# Fitting an antibody to an acidic helix on a Holliday junction resolvase

The surface in question is mostly one helix, and much of it is acidic. Asp96, Asp97, Glu100 and Glu103 supply negative charge, while Tyr99, Met104 and Leu108 offer places for greasy side chains. Asn107 sits among them, and Ser75, Asn76 and Tyr77 form a second patch alongside. The target is a Holliday junction resolvase from *Pseudoalteromonas* sp., a type of enzyme that cuts four-way DNA junctions.

The binder is an antibody Fv, with H: marking its heavy chain and L: its light chain. Residues are numbered sequentially along each chain. Every structure and every ranking here comes from computation, not from an experiment. Each round edits the parent sequence, meaning the best design so far.

Target sequence: MKNGRNKGNSYERKLAKEFREMGFSDCKTSRYESKMLDDMKVDLTNTGFFNIQAKAVERLSPTYHEIIKSMPKDSNYNVIFHKKNHKGEVVVMSKDDFYEIVEMLINLDILKTK

Starting design: VH: EVQLQQSGPVLVKPGASVKISCKASGYTHLGPIAHWVRQSNGKSLEWIGRINLWLGVTSYKHNFKDKASLTVDKSSSTAYMELHSLTSEDSAVYYCARLFGEYWGQGTTLTVSS VL: QAVVTQESALTTSPGETVTLTCRSSTGALTEDSLVNWVQEKPDHLFTGLIAGISYRLPGVPARFSGSLIGDKAALTITGAQTEDEAIYFCALWYQRQWVFGGGTKLTVL

A model of the two together, with the target as the first chain:
């Protein structure tokens, strides 16, 4: 708690491990893989079509909207993983990106509408 | 039956702009994303971009980001594509498509001739 | 730049089985690839057939099927009919963009 950088670094490593356990075997934190990726404000590497920023803070500054806007404007879906002590973890993405993914799942008949 | 009705054929001079419409009719559960595609010389298909008709959020293929502007009239759920600074190379049939390419409009023929 | 490659033309006869293929320069297509098949008939009538590798869209005749053959997506018409004479495009959803093949002209004689 006193060391917000160490708490953030630990959360990034936990998420990278969770992604590896889902089959993203090359997933690592950006600071250990590439200075360029770290400079692009994407905290994990090799996470498929997601760009991930991890936040382990009680009060988010900048806001979710500001963070999403600052993330890469590339071919990936920008996602924030946000953890608060005693309040759990949430995943935040733009509403447009979420709806595009929903349409993909409907089109593939994975998500059924009727 | 779902139909995507596009505006009629257009003949314009080089340097002009044109605005093409696309509106769904019939019983529709199409979701919010409309894609735009062009077909040149009767064969080659190129993806131009897409718009979320509920949110107005756009995404473009790089070579079209200065050529095309996608908009929506939310009250009528009508998608629009404006094409700028037209040249003879922009002569093509332009299509809207919904639900990830399940439904296609009838096409709008654009002829750019001096 | 991703390139999607299809046969330029194929000829078949009514009642025969014909298979069209779709290959990507981005690597082997897999069961998780987002590859769609679209039919173009005269005049500019586009109809979706297959979503993903093998999901036949609602209303599409059962003679149309999608599959993976090796590293390629395939559209098979089992018992081709004269009305199946058309141009068939495959499209790959890659890096949040549709990349189209050049289309296969199917002639049914």

## Round 1: H:W54F/H:L55G

Both edits fall in CDR-H2. In the parent sequence, H:Trp54 lies against the target's Tyr99, and H:Leu55 covers Lys95 and Asp96.

The double edit ranks worse, so the parent sequence stays. H:Phe54 still reaches Tyr99, but H:Gly55 has no lasting contact. H:Leu99 and H:Phe100 pick up contacts with Glu103, evidently without making up the difference. The lost side chain at H:55 is a likely reason, though the edits were not tested apart.

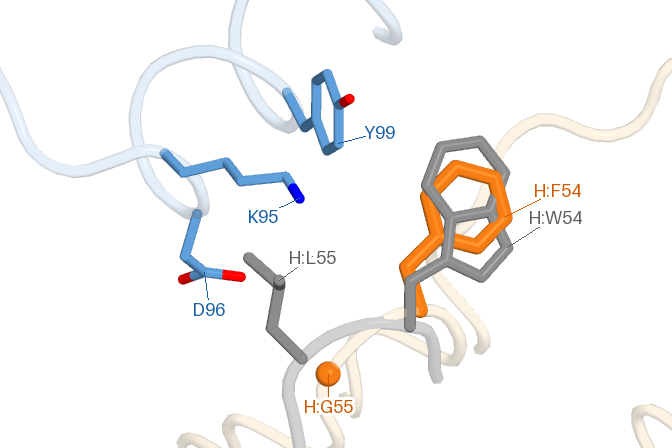
H:W54F and H:L55G near the target's Lys95, Asp96 and Tyr99, with old side chains gray, new ones orange and target residues blue. Each close-up shows one of several predicted models, with close polar atoms joined by dashes; the text goes by what most predictions agree on, which may be fewer bonds.

## Round 2: H:F100L/L:W93I/L:R96I

These edits span two CDR3 loops. H:Phe100 rests on Glu103, Met104 and Asn107, and L:Trp93 on Glu100. L:Arg96 forms salt bridges with Asp97 and Glu100, its side chain hydrogen-bonds to the backbone of Asn76, and it lies against Ser75 and Tyr77.

The triple edit ranks far worse and is dropped. The model finds no placement it can trust, so there are no new contacts to read. Isoleucine cannot carry arginine's charge, which may matter here, but three changes came at once.

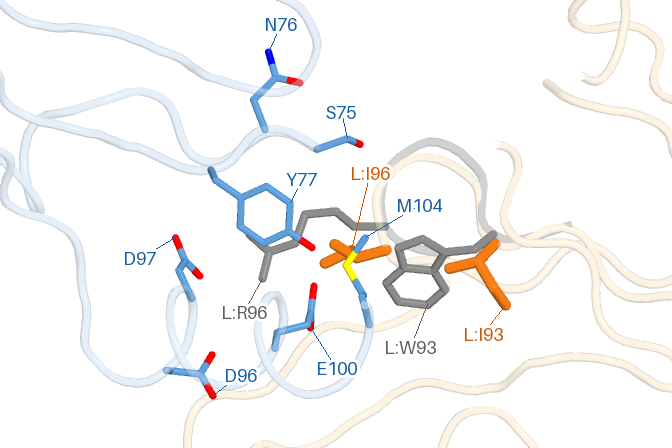
L:R96I and L:W93I, laid onto the earlier design's pose, near Asn76, Tyr77, Asp97, Glu100 and Met104.

## Round 3: H:A34S/L:Y55R

H:Ala34, in CDR-H1, has no steady contact with the target. L:Tyr55, in CDR-L2, lies against Leu108 and Asp109.

This pair is expected to be a stronger binder, and both edits join the parent sequence. The side chain of L:Arg55 hydrogen-bonds to the backbone of Ile106 and Asn107 and stays against Asp109, while L:Asn36 gains a hydrogen bond to Asn107. A positive side chain plausibly suits the ground near Asp109. H:Ser34 still touches nothing, so its share is unknown.

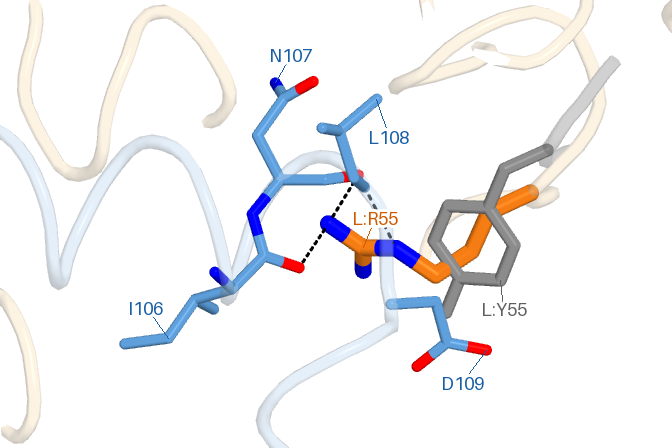
L:Y55R near the target's Ile106, Asn107, Leu108 and Asp109.

## Round 4: H:L30E/H:F100Q/L:G52K

H:Leu30 makes only slight contact with Glu103. H:Phe100 covers Met104 and Asn107, and the backbone of L:Gly52 hydrogen-bonds to Asn107.

The trio ranks far worse, leaving the parent sequence unchanged. H:Glu30 finds no partner, and H:Gln100 keeps its predecessor's neighbors. L:Lys52 leans on Leu108 but loses the backbone hydrogen bond. H:Ile33, L:Leu34 and L:Asn36 each lose a contact too. Adding a negative charge near an acidic helix may contribute, though the blame cannot be divided.

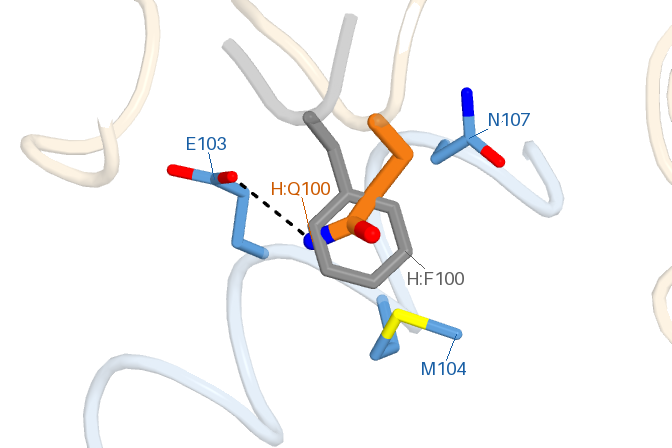
H:F100Q near the target's Glu103, Met104 and Asn107.

## Round 5: L:G52R/L:R55G

Both positions are in CDR-L2. L:Gly52 offers its backbone to Asn107; L:Arg55 holds the backbone of Ile106 and Asn107 and rests on Asp109.

The prediction is a far weaker binder, and neither edit is kept. L:Arg52 lies against Leu108 without the old hydrogen bond, L:Gly55 touches nothing steadily, and H:Ile33 loses Glu100. Moving the arginine three positions along probably fails to replace what L:Arg55 was doing.

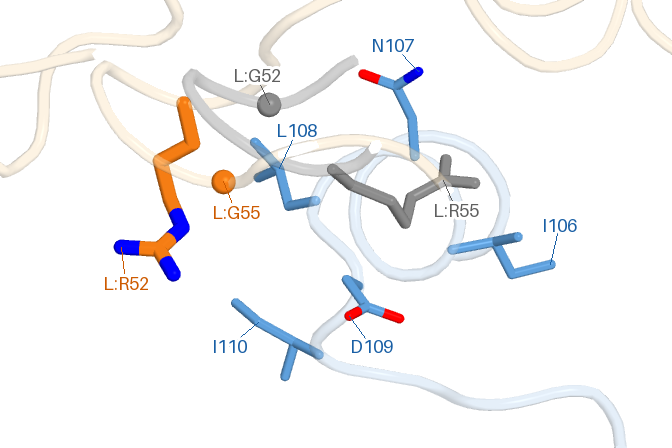
L:G52R and L:R55G near Ile106, Asn107, Leu108, Asp109 and Ile110.

## Round 6: L:L34R/L:R55Q

L:Leu34, in CDR-L1, nestles against Met104, Asn107 and Leu108. L:Arg55 has the contacts described in round 5.

The pair ranks far worse, so the parent sequence stands. Its pose is too uncertain to interpret. A charged arginine is probably a poor match for the greasy Met104 and Leu108, but the loss of L:Arg55 could matter as much.

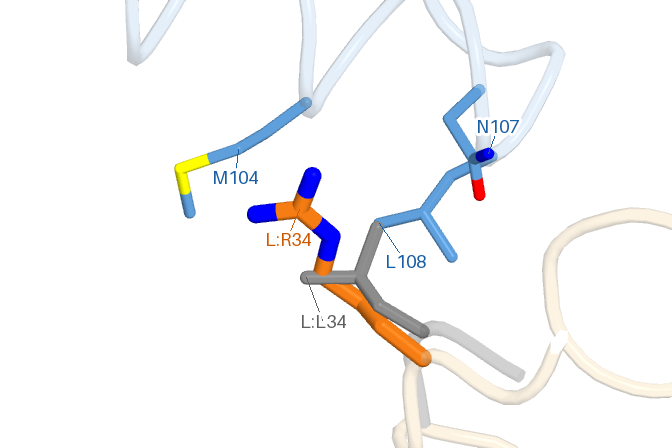
L:L34R, laid onto the earlier design's pose, near Met104, Asn107 and Leu108.

## Round 7: L:D32F

This single edit is in CDR-L1, where L:Asp32 only grazes Leu108.

L:D32F ranks better and is carried forward. L:Phe32 now lies against Ile110. The likely reason is simple: a greasy aromatic ring suits isoleucine better than a charged aspartate does.

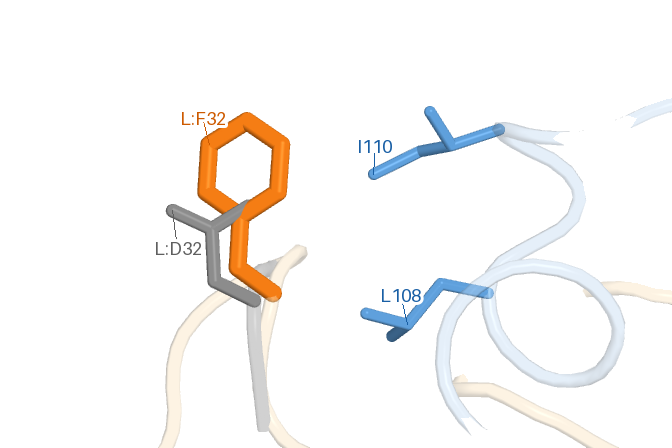
L:D32F near the target's Leu108 and Ile110.

## Round 8: L:R96M

L:Arg96 is now changed alone. It still has its salt bridges to Asp97 and Glu100, its hydrogen bond to the backbone of Asn76, and its packing on Ser75 and Tyr77.

The methionine version is expected to be a far weaker binder and is set aside. L:Met96 does rest on Ser75, Asn76 and Tyr77, but both salt bridges are gone. Losing the positive charge is the probable cause.

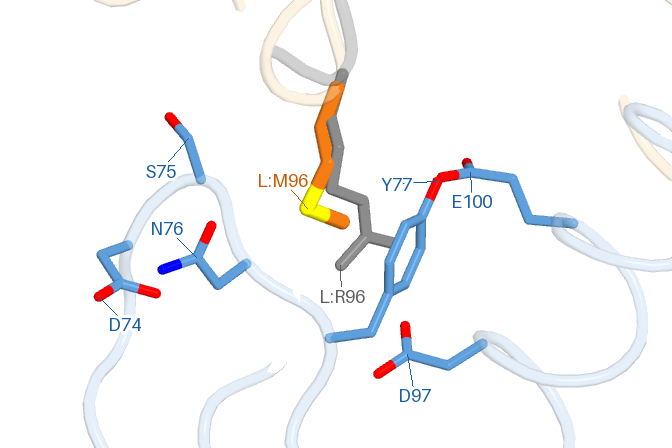
L:R96M near Ser75, Asn76, Tyr77, Asp97 and Glu100.

## Round 9: L:R96H

The same arginine, with the same contacts, becomes histidine.

Again the edit ranks far worse, and the parent sequence is kept. L:His96 covers Ser75, Asn76 and Tyr77 but forms no salt bridge. H:Phe100 gains Glu103, while H:Ile33 loses Glu100 and L:Arg55 loses Ile106. Histidine is shorter than arginine and mostly uncharged at neutral pH, which probably explains the drop.

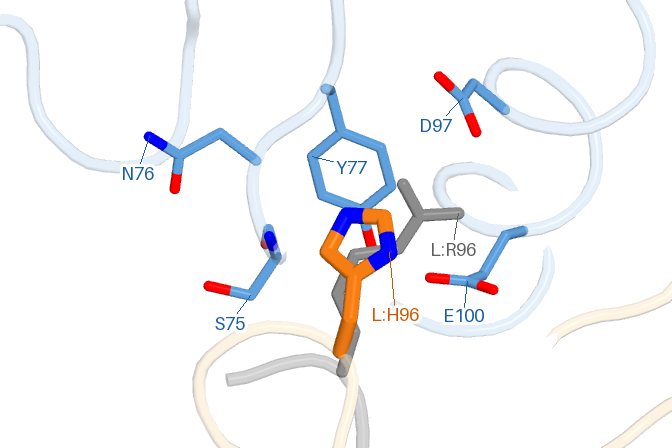
L:R96H near Ser75, Asn76, Tyr77, Asp97 and Glu100.

## Round 10: H:I33F/H:L99R/L:W93F

H:Ile33, in CDR-H1, rests on Glu100 and Glu103, with a backbone hydrogen bond to Glu103. H:Leu99, in CDR-H3, just brushes Glu103. L:Trp93 covers Glu100 and Met104.

The combination ranks better, and all three edits enter the parent sequence. H:Phe33 adds contact with Tyr99 but gives up the backbone hydrogen bond. H:Arg99 forms a salt bridge with Glu103, H:Phe100 also reaches Glu103, and L:Phe93 keeps the old contacts. Pairing arginine with glutamate is a plausible source of the gain, though no edit was isolated.

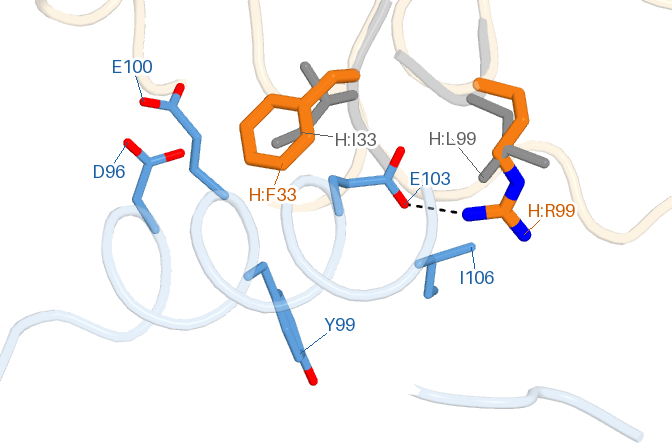
H:I33F and H:L99R near Asp96, Tyr99, Glu100, Glu103 and Ile106.

## Round 11: L:R96Y

L:Arg96 keeps its familiar contacts in the new parent sequence. This edit makes it tyrosine.

The result ranks far worse and is not adopted. L:Tyr96 rests on Ser75 and Tyr77 and even hydrogen-bonds to Asp97. Yet H:Arg99 loses its salt bridge, and H:Phe100 and L:Phe93 each lose a contact. A neutral hydroxyl is probably a weak substitute for a full positive charge.

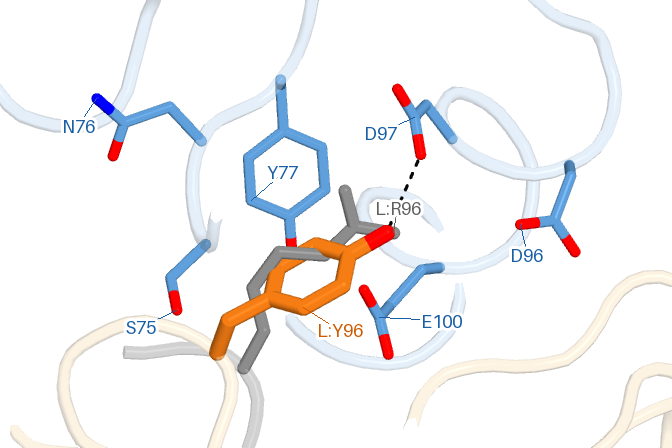
L:R96Y near Ser75, Asn76, Tyr77, Asp97 and Glu100.

## Round 12: H:W54L/L:F93N

H:Trp54 lies against Tyr99, and L:Phe93 against Glu100 and Met104.

The pair is expected to be a weaker binder, so the parent sequence holds. H:Leu54 hardly meets Tyr99, L:Asn93 has no steady contact, and the salt bridge from H:Arg99 disappears. Giving up two aromatic side chains likely costs packing, but their shares are unresolved.

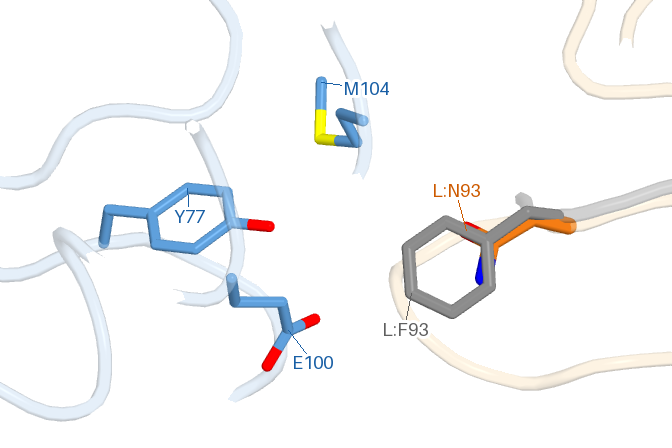
L:F93N near the target's Tyr77, Glu100 and Met104.

## Round 13: H:R99L/H:F100M/L:F32D

H:Arg99 pairs with Glu103, H:Phe100 covers Glu103, Met104 and Asn107, and L:Phe32 lies against Ile110. Two of these edits restore starting residues.

The triple edit ranks worse and goes no further. H:Leu99 and L:Asp32 return to marginal contacts, and H:Met100 keeps only Glu103. L:Arg55 gains a hydrogen bond to Asn107, but L:Asn36 and L:Gly52 lose theirs, and H:Phe33 leaves Glu103. The lost charge pair and aromatic packing probably both matter.

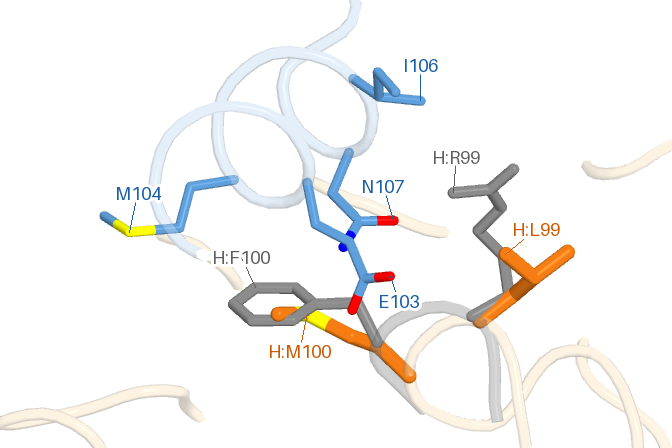
H:F100M and H:R99L near Glu103, Met104, Ile106 and Asn107.

## Round 14: H:F33V/H:F100V/L:G52H

H:Phe33 rests on Tyr99, Glu100 and Glu103, and H:Phe100 on Glu103, Met104 and Asn107. L:Gly52 contributes its backbone hydrogen bond to Asn107.

This version ranks far worse, and the parent sequence remains. With no trustworthy pose, its contacts cannot be compared. Valine is much smaller than phenylalanine, so lost packing is a reasonable guess.

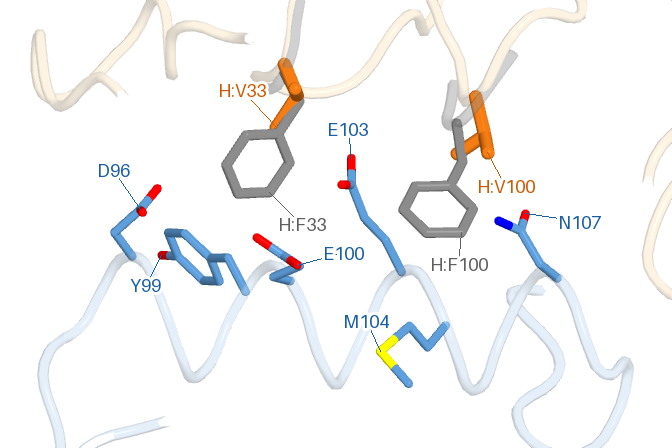
H:F33V and H:F100V near Tyr99, Glu100, Glu103, Met104 and Asn107.

## Round 15: H:P32W/H:R50N/L:R96Y

H:Pro32 touches Tyr99. H:Arg50, in CDR-H2, forms salt bridges with Asp96 and Glu100, and L:Arg96 does so with Asp97 and Glu100.

The trio is predicted to bind far more weakly and is rejected. The binder settles in a different pose: H:Trp32 moves to Ser75, Asn76, Tyr77 and Glu100, H:Asn50 hydrogen-bonds to Asn107, and L:Tyr96 meets Ile106. Removing two arginines that pair with acids probably undermines the original arrangement.

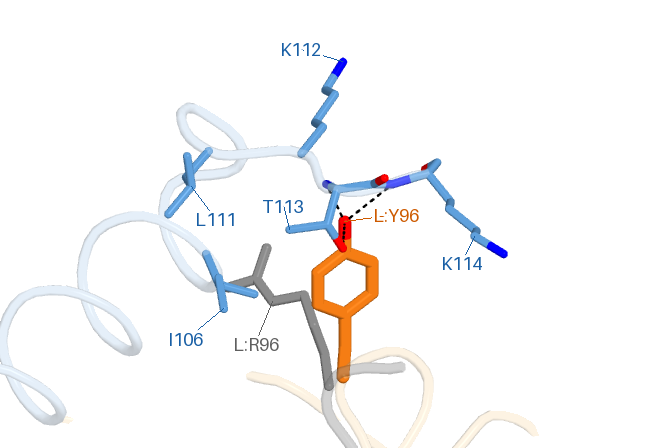
L:R96Y, with the old binder laid onto the new pose, near Ile106, Leu111, Lys112, Thr113 and Lys114.

## Round 16: H:F100Y/L:R96P

H:Phe100 covers Glu103, Met104 and Asn107; L:Arg96 has its usual salt bridges and hydrogen bond.

The pair ranks far worse, and the parent sequence is unchanged. H:Tyr100 keeps all three neighbors. L:Pro96 retains only Ser75, and although L:Gln95 gains contacts with Ser75 and Tyr77, L:Arg55 loses Ile106. The missing charge at L:96 is the likelier problem, given the single edits there.

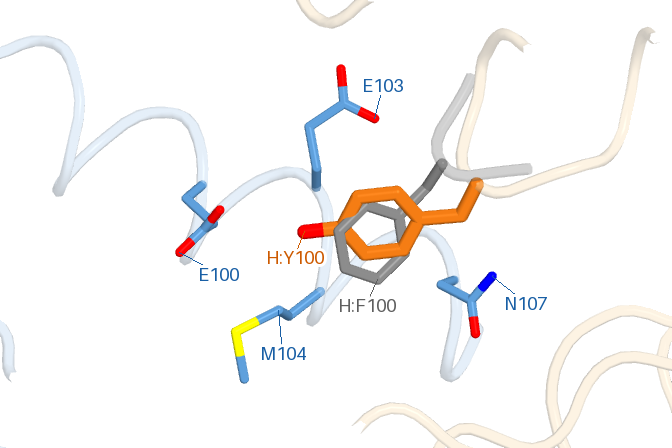
H:F100Y near the target's Glu100, Glu103, Met104 and Asn107.

## The final design

The best design is the parent sequence from round 10. It carries H:I33F, H:A34S, H:L99R, L:D32F, L:Y55R and L:W93F, and it ranks far better than the starting design.

Final design: VH: EVQLQQSGPVLVKPGASVKISCKASGYTHLGPFSHWVRQSNGKSLEWIGRINLWLGVTSYKHNFKDKASLTVDKSSSTAYMELHSLTSEDSAVYYCARRFGEYWGQGTTLTVSS VL: QAVVTQESALTTSPGETVTLTCRSSTGALTEFSLVNWVQEKPDHLFTGLIAGISRRLPGVPARFSGSLIGDKAALTITGAQTEDEAIYFCALFYQRQWVFGGGTKLTVL

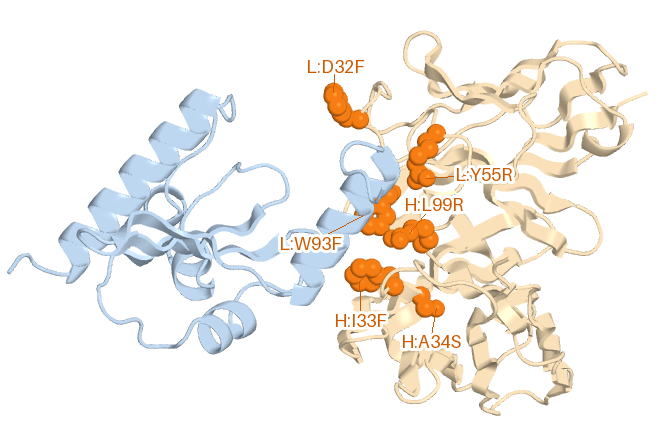
The whole final complex, target pale blue and binder pale orange, with side chains that differ from the start as orange spheres.

## What this target wants from a binder

Above all, the predictions favor positive charge facing the acidic helix. L:96 is the clearest case: it wants arginine, and methionine, histidine and tyrosine each rank far worse when tried alone. H:Arg50 and H:Arg99 appear to play similar roles opposite Asp96, Glu100 and Glu103, but they were only changed alongside other residues. L:Arg55 looks useful near Asp109, with the same caution.

Greasy side chains belong where the target is greasy. Phenylalanine at L:32, beside Ile110, is supported by a single edit. Aromatic residues at H:33, H:54, H:100 and L:93, and leucine at L:34, fit the contacts, but their separate worth is unproven. Glycine at L:52 seems worth keeping for its backbone hydrogen bond to Asn107, since all three replacements came in combinations that ranked far worse.

What to avoid, on these predictions, is trading L:Arg96 for a neutral residue, even one that still covers Ser75 and Tyr77. Adding negative charge near the helix, or shrinking several packed side chains together, also looks unwise.